# Nanobody designs against a Paracoccaceae host attachment protein

Target, the host attachment protein from Paracoccaceae: MVREGMKTRRNMILVAAERDLRLLVADGSDEPIKELRHVRAADLDRAASDGLRLGRFPKLIADFVESEWRKGGYDRLTLVAGAQMLRDMRQELPDRLRDRIAAVLDREMIDRPLRDIAGQLRAVHAI

Starting nanobody, numbered sequentially along the chain: QVQLQESGGGLVQAGGSLRLSCAASGSIDSLNIFGWYRQAPGKQRELVAVIFVRDTFYADSVKGRFTISRDNAKNTVYLQMDSLRPEDTAVYYCNAIEFGPEPKSYWGQGTQVTVSS

Here is the predicted structure of the unmutated complex.
């Protein structure tokens, strides 16, 4: 539901690991971060078994992220992942999304609760 | 709540073509993966084709003959079936998966495809 004032610019936060993506959103410094999507490679494997044997998770999630970006009034992108996954995501994201990367945290946080992720992002002024 | 409605099934001669449609309605903004499955009498339901965003995957038995596609403006997924064979006879089901914090799967009621010799 869209409310008056809900057109604030939003930070899309991608917490990624080799086989897992959490897509989070932050609307402002006083709002808690929210988890909107959780894409697990295992769920994709169940839906498209032979296809994901050949697939490249960073490519698939880059396409997914672009699709989600178009839906929702985001103005910046924050990446949280280990070094290899950060490299893979940068290679696969389209230029216009790469240009919107405002913060990068080189840390494995896929299994952390949202409170911990928010704390780390605030500590580095990414949110 | 998501509803999926298949259409386009029917009787067709071997070598012919059909196009199945799956219209999605309801809270559809979170639907990220669509698939077509089929089930022949006495057999297990099997994957036919999947589209995730714009990436497509096909069962070996249909590669080169079937094409899955998505029209985002109409919230509709299609299965173009060419060079149909009698072994393609089955009920075809549309499936969609929502990747919220908890994944959720939706199914249509199915549409019959019958391929005669």
């Amino acid at each position: 539901m869209v409310r008056e004032g809900m057109k604030t610019r939003r930070n899309m936060i991608l917490v990624a690991a080799e086989r897992d993506l959490r897509l989070l959103v932050a609307d402002g410094s006083d709002e808690p971060i929210k988890e909107l999507r959780h894409v697990r490679a295992a769920d994709l494997d169940r839906a498209a078994s032979d296809g994901l044997r050949l697939g490249r998770f960073p490519k698939l999630i880059a396409d997914f992220v672009e699709s989600e970006w178009r839906k929702g009034g985001y103005d910046r992108l924050t990446l949280v992942a280990g070094a290899q996954m950060l490299r893979d995501m940068r290679q696969e994201l389209p230029d216009r999304l790469r240009d919107r990367i405002a913060a990068v945290l080189d840390r494995e946080m896929i299994d952390r609760p949202l409170r911990d992720i928010a704390g780390q992002l605030r500590a580095v002024h990414a949110i | 709540q998501v509803q999926l409605q298949e259409s386009g099934g029917g009787l067709v001669q071997a070598g012919g073509s059909l196009r199945l449609s799956c219209a999605a309605s309801g809270s559809i903004d979170s639907l990220n993966i669509f698939g077509w499955y089929r089930q022949a009498p006495g057999k297990q339901r099997e994957l036919v084709a999947v589209i995730f965003v714009r990436d497509t995957f096909y069962a070996d038995s249909v590669k080169g003959r079937f094409t899955i596609s998505r029209d985002n403006a109409k919230n509709t997924v299609y299965l173009q079936m060419d060079s149909l064979r009698p072994e393609d006879t089955a009920v075809y089901y549309c499936n969609a998966i929502e990747f919220g914090p908890e994944p959720k799967s939706y199914w249509g009621q199915g549409t019959q495809v019958t391929v005669s010799s």

All structures and binding outcomes here come from computation, not from experiment.

## Isoleucine in place of Asn32, glutamate in place of Val50, threonine in place of Phe52, tyrosine in place of Phe57

Together, these changes probably leave the binder holding the target less tightly. It settles into a different pose, without the hydrogen bond from Asn32 in CDR1 to target Glu68 or the packing of Phe52 in CDR2 against target Leu44, Leu60 and Phe64. New hydrogen bonds from binder Glu50 and Thr52 apparently do not compensate. The starting sequence remains the working design.

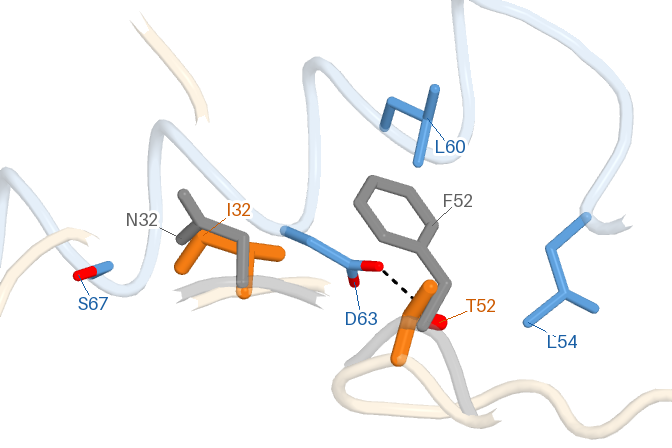
Threonine in place of Phe52 and isoleucine in place of Asn32 near target Leu54, Leu60, Asp63 and Ser67, with the old binder overlaid on the new pose (old side chains gray, new orange, target blue). Only one of the repeated predictions is pictured each time, with dashes for its possible hydrogen bonds; the text follows the consensus of the predictions, so the two can differ.

## Glutamate in place of Ser30, tyrosine in place of Val50, serine in place of Phe99 and Pro101

Versus the working design, this mutant is predicted to be a far weaker binder. No reliable pose emerges. The serines remove CDR3 side chains that lay against target Glu35, Val39, Asp43 and Leu44, but no single change can be blamed.

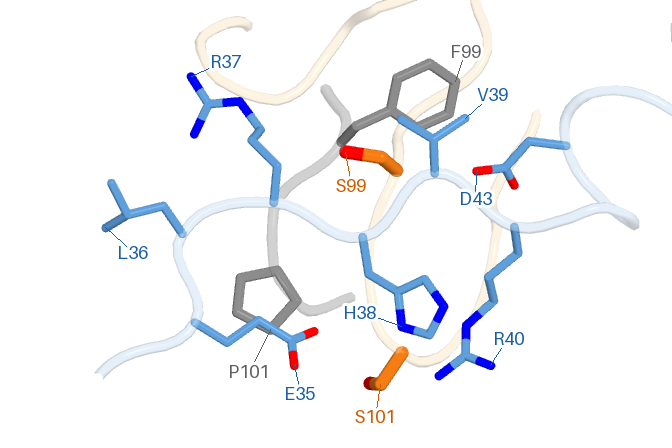
Serine in place of Phe99 and Pro101, with target Glu35 to Arg40 and Asp43.

## Threonine in place of Pro103

When threonine is introduced here in CDR3, predicted binding improves. Proline only rested against target Asp43. Threonine keeps that contact and adds hydrogen bonds to target Arg40 and Asp43, so its hydroxyl plausibly suits this charged patch. The mutant becomes the working design.

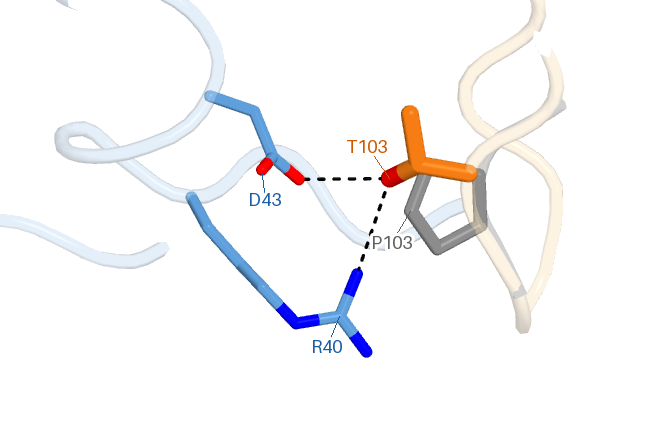
Threonine in place of Pro103, with target Arg40 and Asp43.

## Aspartate in place of Asn32, leucine in place of Ile33

This CDR1 pair probably tightens binding. Asp32 exchanges a hydrogen bond to target Glu68 for a salt bridge to target Arg37, which may outweigh having the negative Glu68 nearby. Leu33 keeps contact with target Ala47 but not Leu44, and the backbone of binder Phe99 gains a hydrogen bond to target Arg37. Both changes are kept, their separate contributions unknown.

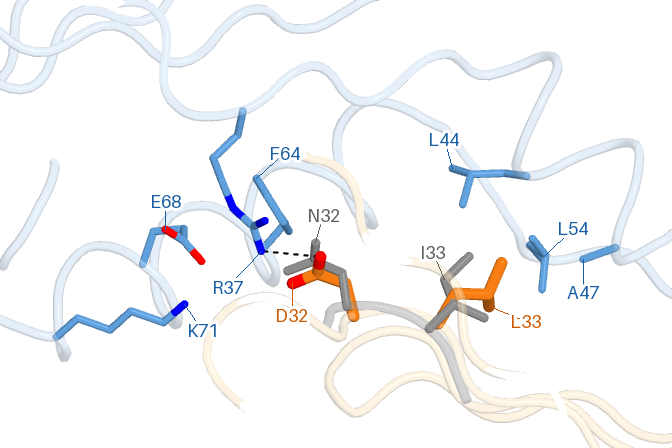
Aspartate in place of Asn32 and leucine in place of Ile33, with target Arg37, Leu44, Ala47, Phe64 and Glu68.

## Isoleucine in place of Thr56

Versus the working design, the isoleucine mutant is probably the stronger binder. This CDR2 position had no consistent target contact and now just grazes target Leu54, too little to explain the gain. Ile56 is carried forward.

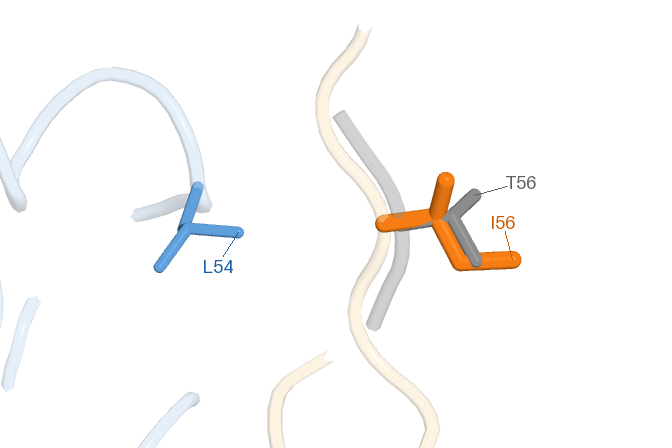
Isoleucine in place of Thr56, with target Leu54.

## Tyrosine in place of Asp32, lysine in place of Arg54

With these changes, predicted binding holds about steady. Tyr32 gives up the salt bridge to target Arg37 but hydrogen-bonds to target Glu68 and Lys71 and lies against Phe64 and Ser67. Lys54 in CDR2 pairs with target Asp63 but no longer Glu66. Gains and losses may cancel, and neither change is kept.

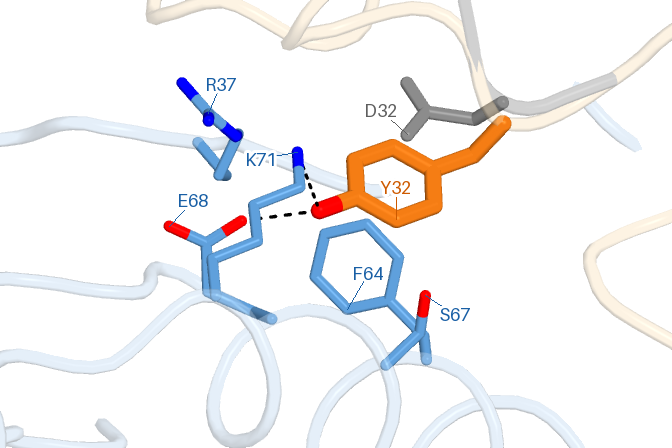
Tyrosine in place of Asp32, with target Arg37, Phe64, Ser67, Glu68 and Lys71.

## Lysine in place of Arg54 and Phe57

The two lysines probably leave the binder holding the target about as tightly. Here Lys54 retains both salt bridges, to target Asp63 and Glu66, suggesting that either basic side chain can serve. Lys57 lies against target Leu52 and Arg53, whereas phenylalanine met Arg53 and Leu54. The working design is unchanged.

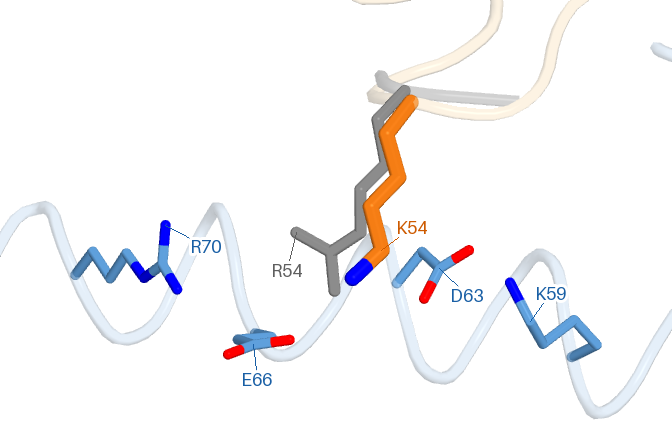
Lysine in place of Arg54, with target Lys59, Asp63, Glu66 and Arg70.

## Methionine in place of Phe52, phenylalanine in place of Val53, asparagine in place of Ile97 and Phe99

Versus the working design, this mutant is expected to bind much more weakly. The model cannot place it with confidence. Binder Phe52 and Phe99 both covered target Leu44, and Val53 met target Phe64, so disrupting several nonpolar contacts at once is a plausible cause.

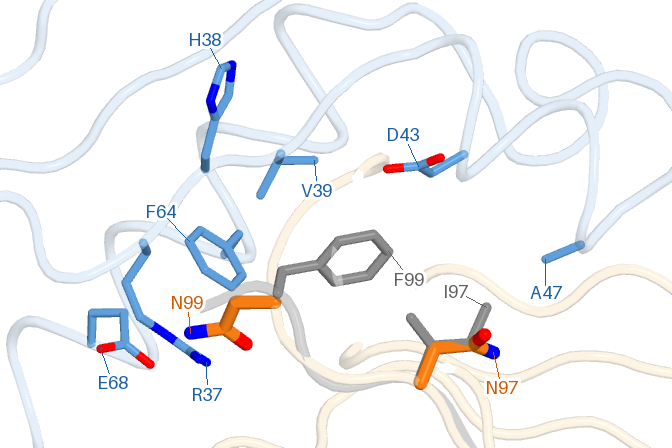
Asparagine in place of Phe99 and Ile97, overlaid on the earlier pose, with target Arg37, His38, Val39, Asp43 and Ala47.

## Valine in place of Thr103

When valine is introduced, predicted binding barely moves. Similar in shape to threonine but lacking its hydroxyl, it loses the hydrogen bonds to target Arg40 and Asp43, while the backbone of binder Ser30 gains one to target Arg37. The earlier improvement may therefore owe more to replacing proline than to the hydroxyl. Thr103 stays.

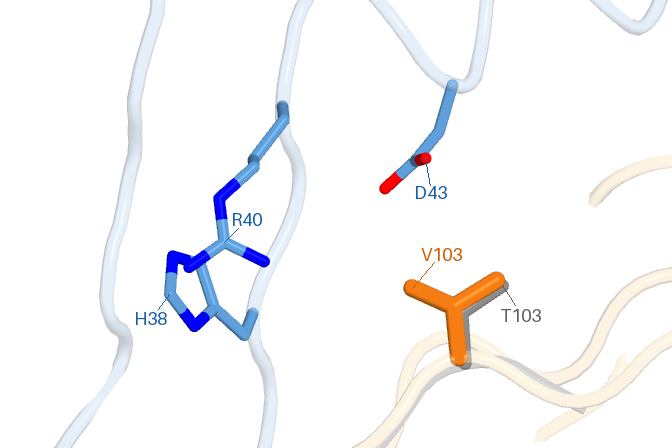
Valine in place of Thr103, with target His38, Arg40 and Asp43.

## Tyrosine in place of Phe52

Tyrosine probably loosens the binder's hold. The pose shifts, and the ring meets target Leu54 and Leu60 but no longer Leu44 or Phe64. Framework Tyr37 of the binder switches its hydrogen bond from the backbone of target Ala47 to target Asp50. The added hydroxyl seems to fit this nonpolar site poorly, and Phe52 stays.

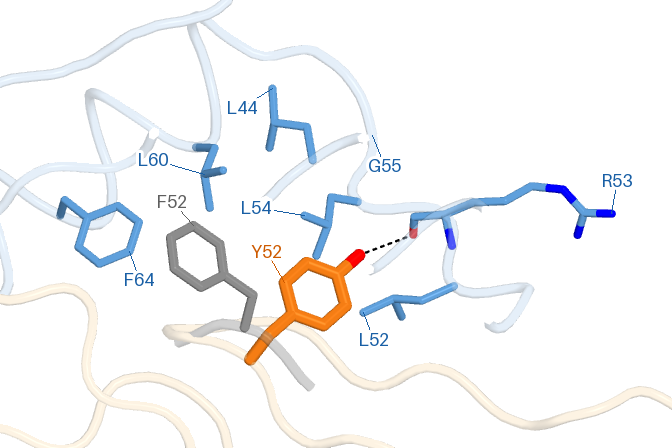
Tyrosine in place of Phe52, with target Leu44, Leu54, Leu60 and Phe64.

## Tyrosine in place of Val50

Versus the working design, this mutant is probably the weaker binder. Valine in CDR2 sat against target Ala48 and Leu54. Tyrosine reaches target Leu52, Leu54 and the Arg53 backbone, but binder Leu33, Tyr37 and Leu47 lose their contacts with target Ala47 and Ala48. The larger ring may prop the binder off that helix, and Val50 stays.

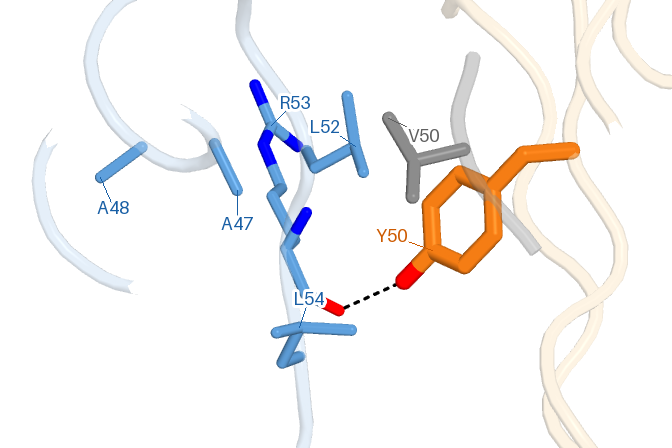
Tyrosine in place of Val50, with target Ala47, Ala48 and Leu52 to Leu54.

## Isoleucine in place of Phe57

With isoleucine at this CDR2 position, predicted binding is essentially unchanged. It lies against target Arg53 and Leu54 as phenylalanine did, so this loop does not appear to need an aromatic partner. The change is not adopted.

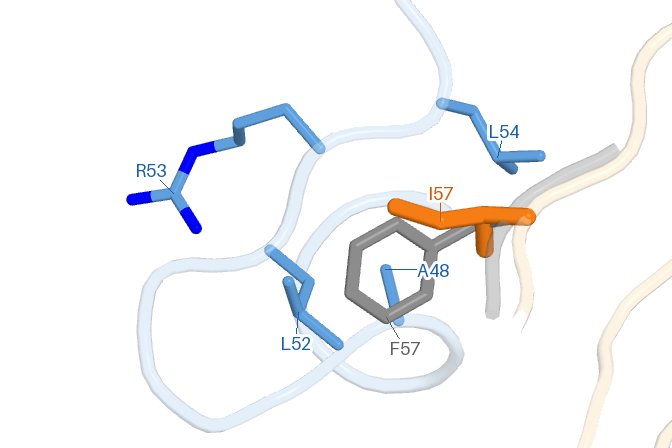
Isoleucine in place of Phe57, with target Ala48 and Leu52 to Leu54.

## Glutamate in place of Asp32, leucine in place of Arg54 and Asp55, asparagine in place of Pro101

These changes probably leave the binder far more weakly bound. No dependable pose is found. The leucines cannot form the salt bridges that binder Arg54 made with target Asp63 and Glu66, or binder Asp55 with target Lys59. That may contribute, though the other two changes could also matter.

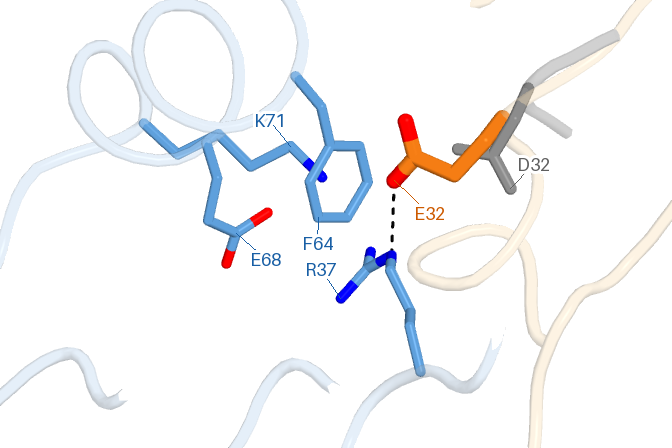
Glutamate in place of Asp32, with target Arg37, Phe64, Glu68 and Lys71.

## Glycine in place of Ser30, tryptophan in place of Phe52, tyrosine in place of Phe99, glutamine in place of Gly100

Versus the working design, this mutant is predicted to be much the weaker binder. Trp52 preserves phenylalanine's contacts, and Gly30 skims target Arg37 as serine did. However, Tyr99 and Gln100 lack the earlier backbone hydrogen bonds to target Arg37 and His38, and binder Thr103 loses its bond to target Arg40. The loosened CDR3 is a likely, though not isolated, cause.

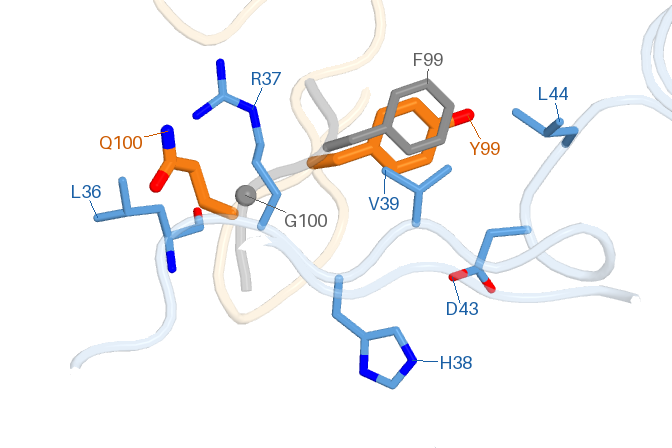
Tyrosine in place of Phe99 and glutamine in place of Gly100, with target Leu36 to Val39, Asp43 and Leu44.

## Leucine in place of Phe52

When leucine is introduced, predicted binding declines sharply. Like tyrosine, it touches target Leu54 and Leu60 but misses Leu44 and Phe64, and binder Leu33 and Tyr37 lose hold of target Ala47. Nonpolar character alone seems insufficient without the reach of the flat ring. Phe52 stays.

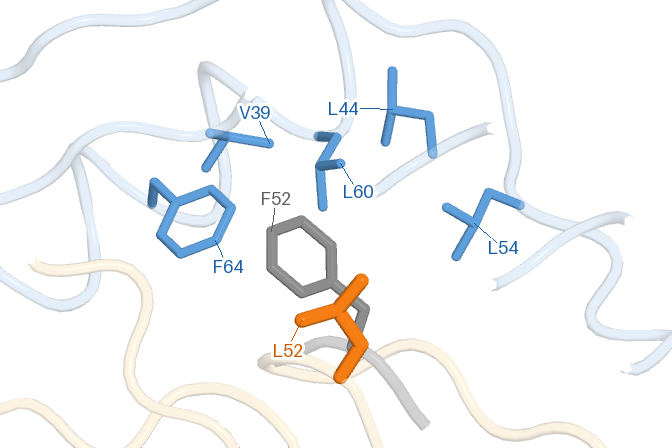
Leucine in place of Phe52, with target Val39, Leu44, Leu54, Leu60 and Phe64.

## Lysine in place of Asp29, histidine in place of Asp55, valine in place of Phe57, leucine in place of Phe99

This combination probably tightens binding. His55 gives up a salt bridge to target Lys59, but replaces a like-charge approach to target Asp63 with a hydrogen bond and packs against target Leu54, Lys59 and Leu60. Val57 meets target Leu52 and Leu54, while Lys29 has no lasting contact. Leu99 loses the ring's packing yet keeps the backbone hydrogen bonds to target Arg37 and His38, suggesting that these matter more. All four enter the working design, with no one change shown to be responsible.

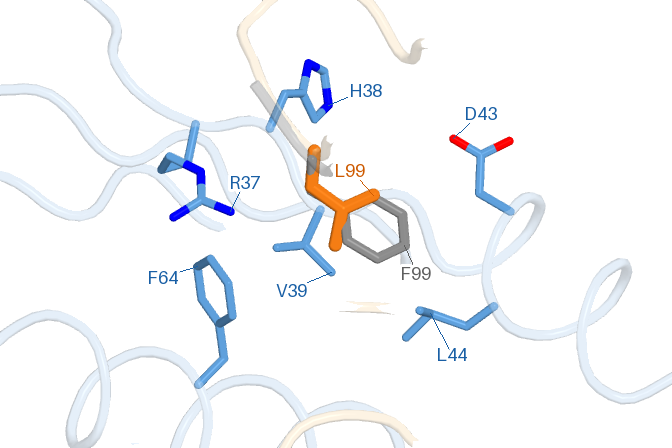
Leucine in place of Phe99, with target Arg37, His38, Val39, Asp43 and Leu44.

## Arginine in place of Asp32, glycine in place of Val50, glutamine in place of Tyr58, tyrosine in place of Leu99

Versus the working design, this mutant is probably a far weaker binder. Arg32 pairs with target Glu68 but brings positive charge near target Arg37 and Lys71. Gly50 loses valine's packing on target Ala47 and Ala48, and Tyr99 again lacks the backbone bonds to the target strand. Any of these could contribute, whereas Gln58 only brushes target Leu52, as tyrosine did. None is kept.

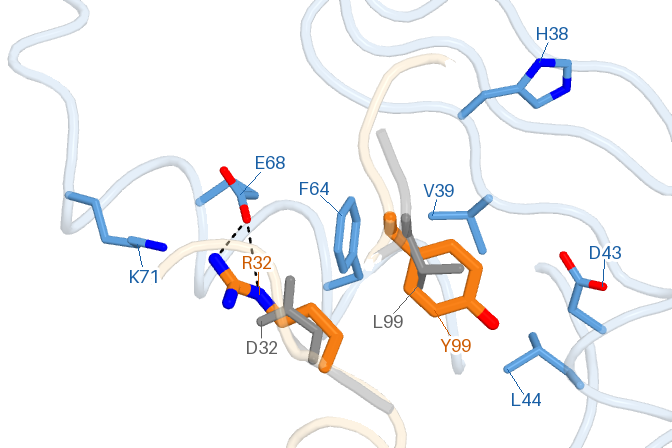
Tyrosine in place of Leu99 and arginine in place of Asp32, with target His38, Val39, Asp43, Phe64, Glu68 and Lys71.

## Arginine in place of Leu33, methionine in place of Val53

When this pair is introduced, predicted binding declines. Met53 keeps valine's contacts with target Asp63 and Phe64. Arg33 trades packing on target Leu44 and Ala47 for a salt bridge to target Asp50, and the binder's framework loses contacts with target Ala47 and Ala48. The contacts point toward arginine, though it is not tested alone. Neither change is kept.

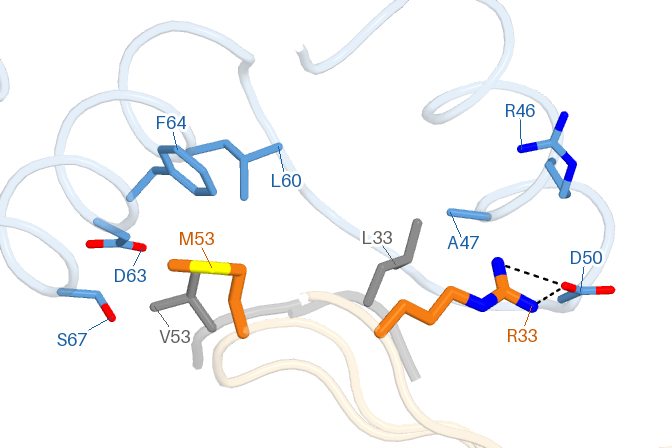
Arginine in place of Leu33 and methionine in place of Val53, with target Ala47, Asp50, Asp63 and Phe64.

## The final design and what the predictions favor

The best design carries Lys29, Asp32, Leu33, His55, Ile56, Val57, Leu99 and Thr103. It has a confidently modelled interface and is predicted to bind far better than the starting nanobody.

Final sequence: QVQLQESGGGLVQAGGSLRLSCAASGSIKSLDLFGWYRQAPGKQRELVAVIFVRHIVYADSVKGRFTISRDNAKNTVYLQMDSLRPEDTAVYYCNAIELGPETKSYWGQGTQVTVSS

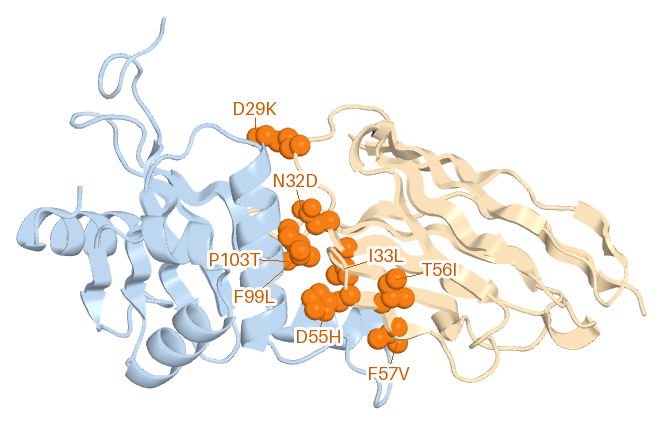
The final complex, with the target pale blue, the binder pale orange and side chains that differ from the start as orange spheres.

The predictions favor phenylalanine at binder position 52, spanning target Leu44, Leu54, Leu60 and Phe64. Around it they favor modest nonpolar side chains, Leu33 and Val50, against target Ala47 and Ala48, with framework Tyr37 bonded to the backbone of that helix. In CDR3, they favor Leu99 or Phe99 followed by Gly100, pairing through the backbone with target Arg37 and His38.

The polar contacts allow more choice. Binder position 54 suits arginine or lysine facing target Asp63 and Glu66, while Asp32 near target Arg37 and His55 near target Asp63 each belong to favored combinations. Position 103 takes threonine or valine, position 56 prefers isoleucine to threonine, and position 57 tolerates varied side chains.

The predictions argue against tyrosine or leucine at binder position 52 and tyrosine at 50. Less certainly, because they appear only in combinations, they disfavor arginine at 32 or 33, glycine at 50, and tyrosine or small polar residues at 99. New contacts elsewhere do not appear to repay losing the target's Ala47 helix or the backbone pairing with its strand.